# A nanobody at the surface of a HAD hydrolase

A single glutamate on a target helix meets two of the starting nanobody's binding loops at once, forming a hydrogen bond with each. The target is a HAD superfamily hydrolase (TIGR01509 family) from Pseudomonadota. All complexes here are computed models, and all binding outcomes are predictions drawn from them.

Target sequence: MPPELIIFDCDGVLIDSEGVASLVISRELTGMGWPMDADEAMHTFIGMSIADMVPMIEARLNRKLHDTWRPELAEKLVVALGEDSKLIPGADTLLTRVNELGIDWRVASNSSDEEMAVKFARTGLLPLTKGRTHSASSVIARGGRPKPAPDVFLAAAASAKVEPARCIVLEDSRLGVTGAVAAGMTCYGFAPHGGGEMLLDAGAKAVFSDLHEIFGVLA

Starting nanobody: QVQLQESGGGLVQPGGSLRLSCAASGFISRLGRMSWVRQAPGEGREWVSGIQLFTGDIDYADSVKGRFTIARDNVKNTLYLLMDSLKSDDTAVYYCAKVDYISIFGGRDDFYSWGQGTQVTVSS

Folding the sequences together gives this model.
Amino acid sequence: MPPELIIFDCDGVLIDSEGVASLVISRELTGMGWPMDADEAMHTFIGMSIADMVPMIEARLNRKLHDTWRPELAEKLVVALGEDSKLIPGADTLLTRVNELGIDWRVASNSSDEEMAVKFARTGLLPLTKGRTHSASSVIARGGRPKPAPDVFLAAAASAKVEPARCIVLEDSRLGVTGAVAAGMTCYGFAPHGGGEMLLDAGAKAVFSDLHEIFGVLA
Amino acid sequence: QVQLQESGGGLVQPGGSLRLSCAASGFISRLGRMSWVRQAPGEGREWVSGIQLFTGDIDYADSVKGRFTIARDNVKNTLYLLMDSLKSDDTAVYYCAKVDYISIFGGRDDFYSWGQGTQVTVSS
């Protein structure tokens, strides 16, 4: 049976924000006296929250950071995402074509509401995505959990009044695939640059290298 | 760090109204979501309503929709919950909460601030 709802991930599926956080962090720390370029920032801090970074930065600079440093950096990151985010090739035509086919859709992301808002405004997707977004921050505020928990996917389905079994998900991450499967949804992976085996391992039904391959599974 | 203080709770008859206030002080980031969350005796916390500070989006739990109104005064840094048509099962401690959330480098950065709560009792 055709799906009643498609749920798209944001980052790596619709939006390419690669390197934005690395540039922000590297510039901030360089200005504070810890010289680094963007690649060094990524490799130093991969897998860390801003909160986890603080004791490392304090030790390296031999100083305490003001308790506003963390939220001020978060604000700088949101600004930078609004300036430098790019469209994943084909994402705009993907969404337009889904609308033309009359298939309902949502976005479910581990990004915050403000991150998604500025990314979609920058890339021209905001008119399409407005009223269709479901964020980790919204879910957390309501007592839920981000991907790999199913909560953001379940929120998207509930907003459309569609049962999880009638949803399909397009995801580029192991966390997202795991969350979609935990929600009881069929998940397809998107891996245009390789790495699709780990998405299959997480439970994706198949992996696409081109966004428009999803139309082959809608019938 | 944001500090949150609720006020305006009290005893009210069924069908009555109350206005809760949550005064925010300290550093108040423009990011995140402010919410009202309630906890009845012997129960878990139940999210009631929230407002996203950046987008202005507002949402309500189904149990209060049409009866409660969330509002914000940015000059006073105060969040309100206007509660009408109160029922006995609205009896709870009402908390104000702020969640700042962002993800970076595959990490998760969330910061949750809670007020001390204000008691609302709807007695028949």

Numbering runs sequentially along each chain, with no antibody scheme. The glutamate is target E114, which touches the binder's CDR1 and CDR2 loops, while CDR3 spreads across several target helices and loops. Each candidate alters the working design, the best binder so far.

## The surface around target E114 and the CDR3 tip

Binder Q52 rests against target D113 and hydrogen-bonds to E114, while binder V99 touches target A141. What's the verdict on Q52N with V99L?

Result: Favourable. Predicted binding improves, and both changes enter the working design. N52 keeps the E114 bond but leaves D113, and L99 reaches target S137 and I140 as well as A141. The larger leucine plausibly covers this helix better, though neither change is tested alone.

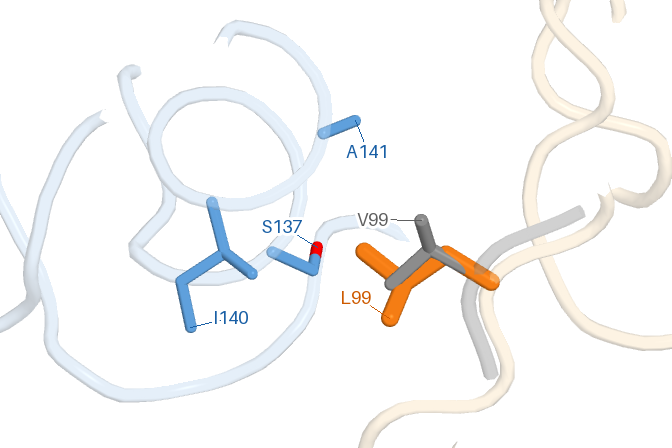
V99L beside target S137, I140 and A141, with the old side chain in gray, the new one in orange and target residues in blue. Only one of the repeated predictions is pictured each time, with dashes for its possible hydrogen bonds; the description keeps to bonds found in a majority of the models.

Binder F105 lies against target A21, S22, I25, M42, F45 and I46. Would F105T be expected to raise or lower binding?

Result: Neither. Predicted binding is about the same, and F105 stays. Threonine gives up that packing but hydrogen-bonds to the backbone of target G47 and M48. Its neighbours S103 and I104 gain bonds to target N110 and E115, which may compensate.

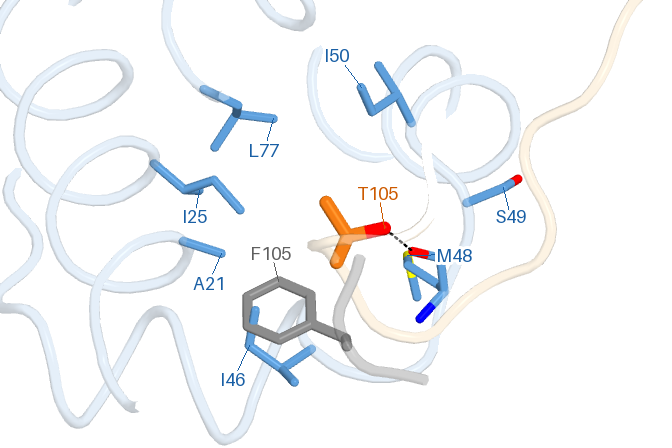
F105T among target A21, I25, I46 and M48.

The backbone of binder G32 bonds to target E114. Binder Y101 bonds to the backbone of target N110 and nestles against S112, A136, S137 and I140. With G32D and Y101R, is binding tightened or loosened?

Result: Greatly loosened, by the look of the prediction, and the pair is dropped. No reliable bound arrangement emerges, so there are no contacts to interpret. Aspartate might repel E114, and arginine might fit poorly where the aromatic ring sat.

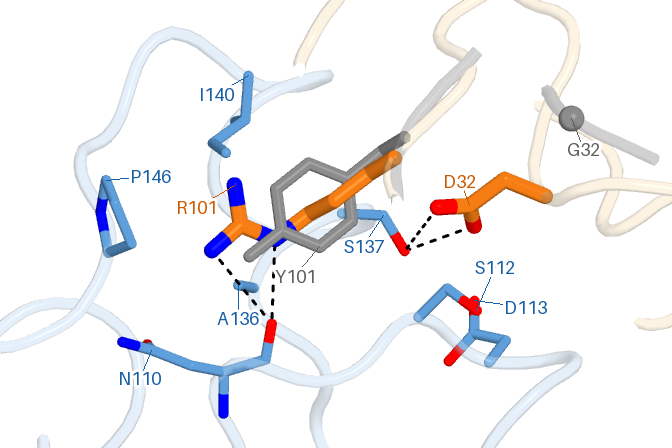
Y101R and G32D, shown with target N110, S112, D113, S137 and I140.

## CDR1 and its CDR3 neighbours

Binder L31 touches target A74, E75, V78 and E114, and binder L99 covers target S137, I140 and A141. Does L31Y with L99K weaken the interaction?

Result: Yes, the modelled interaction is far weaker, so both leucines stay. Y31 sits against target E75, V78, V79 and V118, while K99 finds no lasting partner. Binder G32 loses its E114 bond, and binder R33 its salt bridge to target D113. The bulky ring may displace CDR1, and lysine probably suits the largely nonpolar patch poorly.

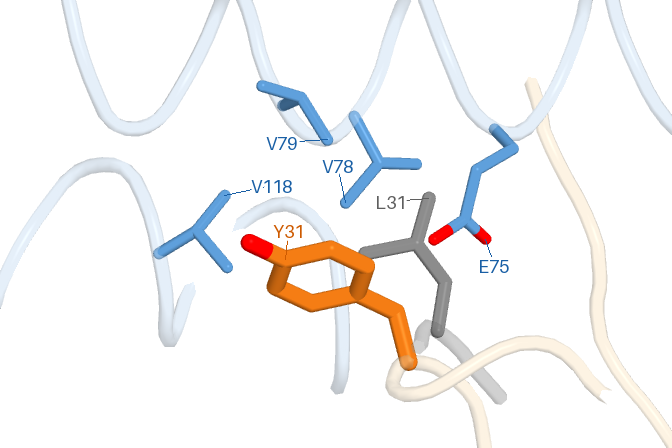
L31Y near target E75, V78, V79 and V118, with the old binder laid onto the new pose.

Binder G32 makes its backbone bond to target E114, while binder S103 only grazes target L77, N110, S111 and E115. Where does a candidate with G32A and S103Y land relative to the working design?

Result: Far below it in predicted binding, and it is set aside. Y103 contacts N110 and bonds to E115 through its backbone, but A32 has no stable hold on the target. Even a methyl group may be too much at position 32, although crowding by the tyrosine could also be responsible.

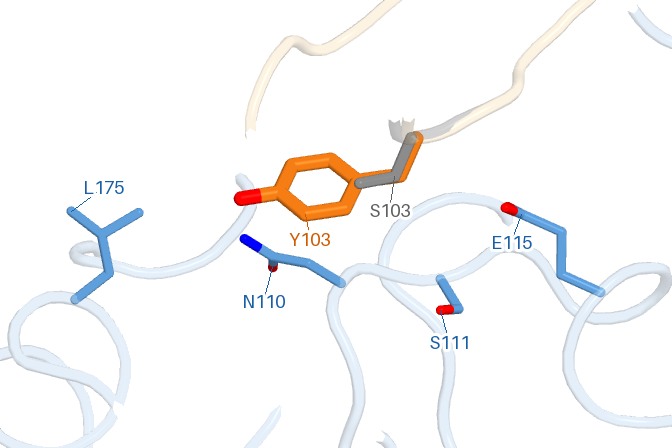
S103Y beside target N110, S111, E115 and L175.

Binder R33 forms a salt bridge with target D113 and touches S138 and A141. Binder I102 meets target A74, L77 and E115. Do R33S and I102V give the target a stronger partner?

Result: No, an equivalent one is predicted, and neither change is kept. S33 merely brushes A141, and V102 retains A74 and E115 but loses L77. The salt bridge seems dispensable, though a new contact between binder I104 and target I50 may offset some loss.

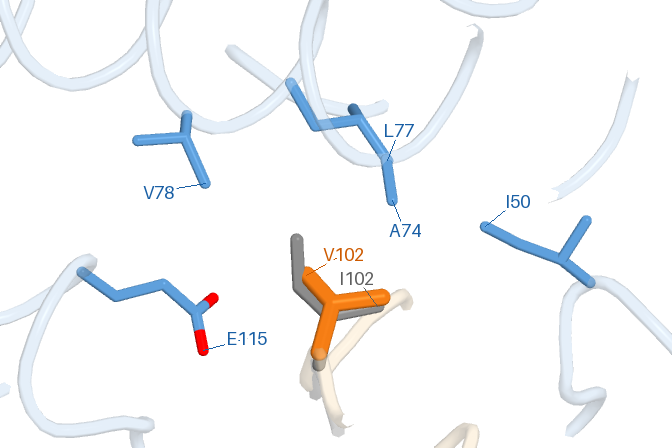
I102V among target I50, A74, L77, V78 and E115.

Binder F27 lies across target T68, P71 and E72. What's the verdict on F27E?

Result: Neutral. Computed binding is essentially unchanged, and F27 remains. Glutamate keeps only the P71 contact, while binder I104 again picks up target I50. The ring appears to contribute little that is irreplaceable.

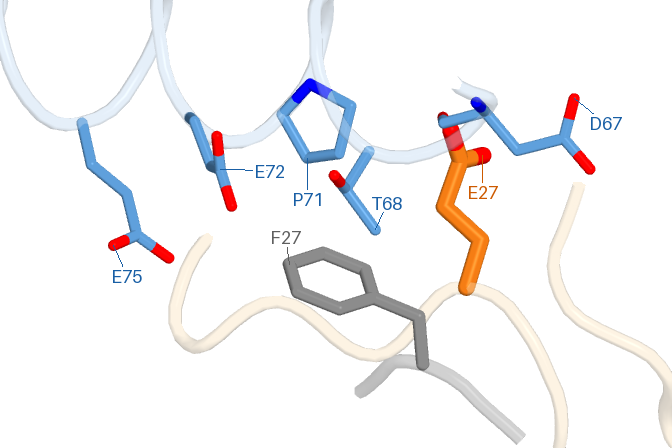
F27E near target T68, P71 and E72.

Along the same helix, binder F27 covers target T68, P71 and E72, and binder L31 meets target A74, E75 and V78, also reaching across to E114. Would F27V with L31N be expected to raise or lower binding?

Result: Lower it, by a large predicted margin, so the pair is discarded. V27 just skims E75. N31 makes a backbone bond to E114, but binder G32 loses its own, and binder S29 and R30 lose their bonds to E75. Since position 27 tolerates glutamate, suspicion falls on the loss of the leucine that may seat CDR1, but this candidate cannot separate the two changes.

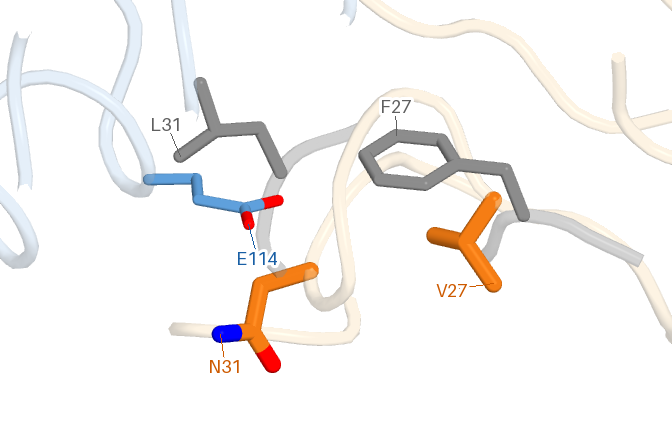
L31N and F27V with target E114, the old binder laid onto the new pose.

Binder G32 bonds to target E114, and binder I102 sits among target A74, L77 and E115. With G32K and I102H, is binding tightened or loosened?

Result: Sharply loosened, according to the prediction, and neither change is carried forward. The model settles on no trustworthy complex, so contacts cannot explain the loss. Lysine could complement E114 in charge, which hints that space matters more at position 32. Histidine may also be a poor substitute for a nonpolar side chain.

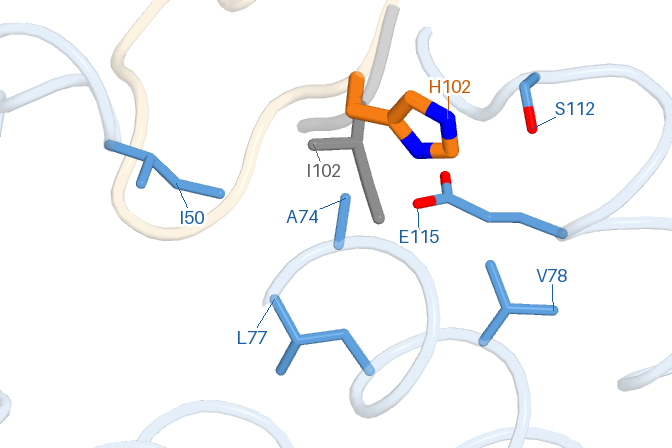
I102H among target I50, A74, L77, V78 and E115.

Binder S29 hydrogen-bonds to target E75, and binder S103 lightly touches target L77, N110, S111 and E115. Does S29R with S103G weaken the interaction?

Result: Yes, it is predicted to weaken, and both serines stay. R29 gains a salt bridge with E75 and touches target P71, while the G103 backbone bonds to E115. However, binder R30 loses its backbone bond to E75, and binder I104 leaves target I25. The new charge pair may not repay those losses, or glycine may make CDR3 too flexible.

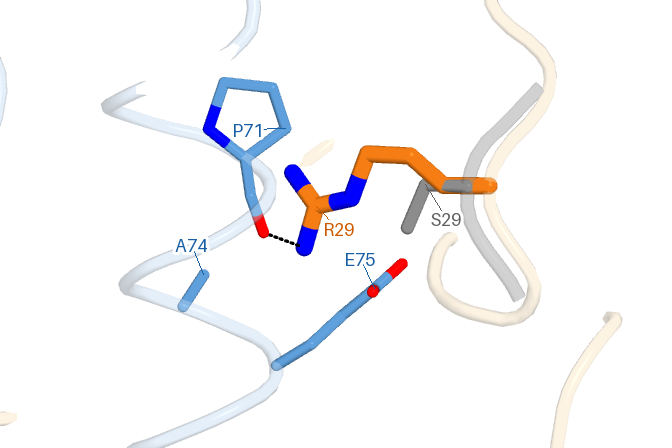
S29R beside target P71, A74 and E75.

## Around target D113 and R70

Binder T55, in CDR2, rests on target D113. Where does the T55V candidate land relative to the working design?

Result: On par in predicted binding, so T55 is retained. The similarly shaped valine also touches D113, suggesting that the hydroxyl matters little. In CDR3, added packing against target I50 comes with a lost bond to its backbone and a lost contact with E115.

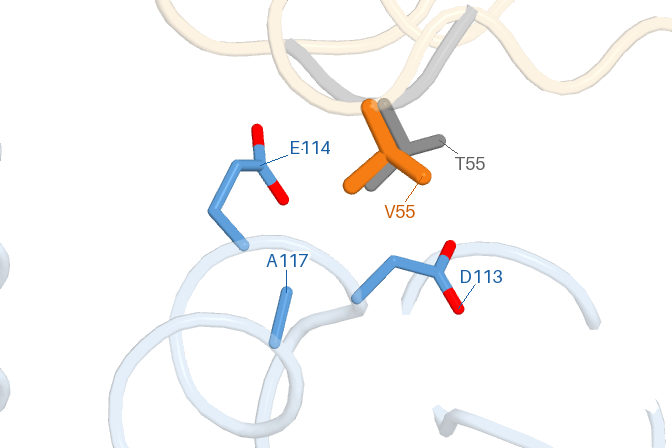
T55V beside target D113, E114 and A117.

In the working design, binder D110 has no persistent target contact, and binder F111 only grazes target R70. Do D110A and F111T give the target a stronger partner?

Result: Yes, a stronger one is predicted, and both changes join the working design. T111 hydrogen-bonds to R70, A110 brushes it, and binder I104 gains target I50. A small polar group may suit the arginine better than an underused ring, and removing an idle charge could help too.

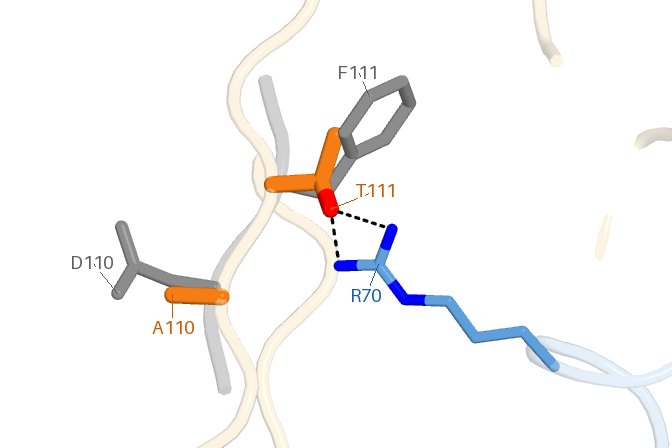
F111T and D110A beside target R70.

Binder R33 still pairs with target D113 and leans on S138 and A141. What's the verdict on R33I?

Result: Favourable. Modelled binding improves, and I33 is adopted. Isoleucine gives up the salt bridge and settles against target S137 and A141, the patch that binder L99 also covers. Serine, tried earlier alongside I102V, hardly reaches this patch and brings no gain, so the benefit probably comes from nonpolar packing more than from removing the charge.

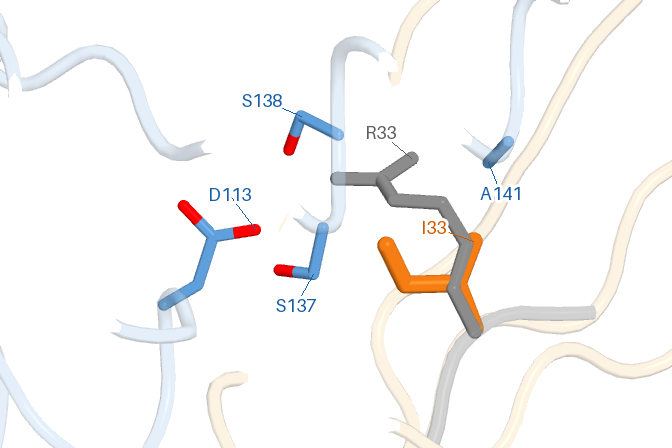
R33I near target D113, S137, S138 and A141.

Binder N52 hydrogen-bonds to target E114, and binder T111 to target R70. Would N52Q with T111S be expected to raise or lower binding?

Result: Neither. Predicted binding holds level, and the working design stands. Q52 keeps the E114 bond and touches target D113, which binder T55 releases, while S111 makes only faint contact with R70. The changes may offset each other, or each may matter little.

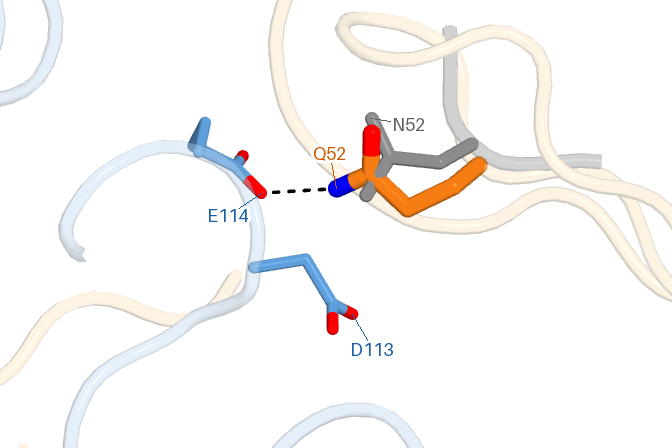
N52Q beside target D113 and E114.

## The whole interface

The best design overall carries R33I, Q52N, V99L, D110A and F111T. It is predicted to bind far better than the starting nanobody, and its interface is modelled with confidence.

Final sequence: QVQLQESGGGLVQPGGSLRLSCAASGFISRLGIMSWVRQAPGEGREWVSGINLFTGDIDYADSVKGRFTIARDNVKNTLYLLMDSLKSDDTAVYYCAKLDYISIFGGRDATYSWGQGTQVTVSS

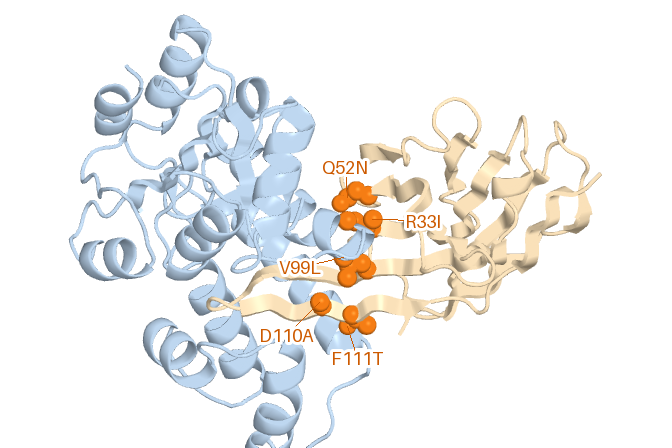
The final complex, with the target in pale blue, the binder in pale orange and side chains that differ from the start as orange spheres.

What does this target want from a binder? The predictions favour aliphatic side chains at binder positions 33 and 99, against the target helix bearing S137 and A141. They also favour a CDR1 that keeps L31 and G32, with backbone bonds to target E75 and E114. An amide at binder position 52 supplies another bond to E114, and the small pair A110 and T111 suits the surface near target R70. Binder Y101 and D109 make extensive contacts, though their individual worth is untested. Binder positions 27, 55 and 105 each accept a substitution with little predicted effect.

The predictions argue against disturbing binder positions 31 and 32: every candidate that changes either fares far worse, although each also carries a second change. Charged residues at binder positions 99 and 101 are suspect, with the same caveat. Salt bridges alone are a poor guide here, since one candidate gains a bridge and loses predicted affinity, while another trades a bridge for nonpolar packing and improves.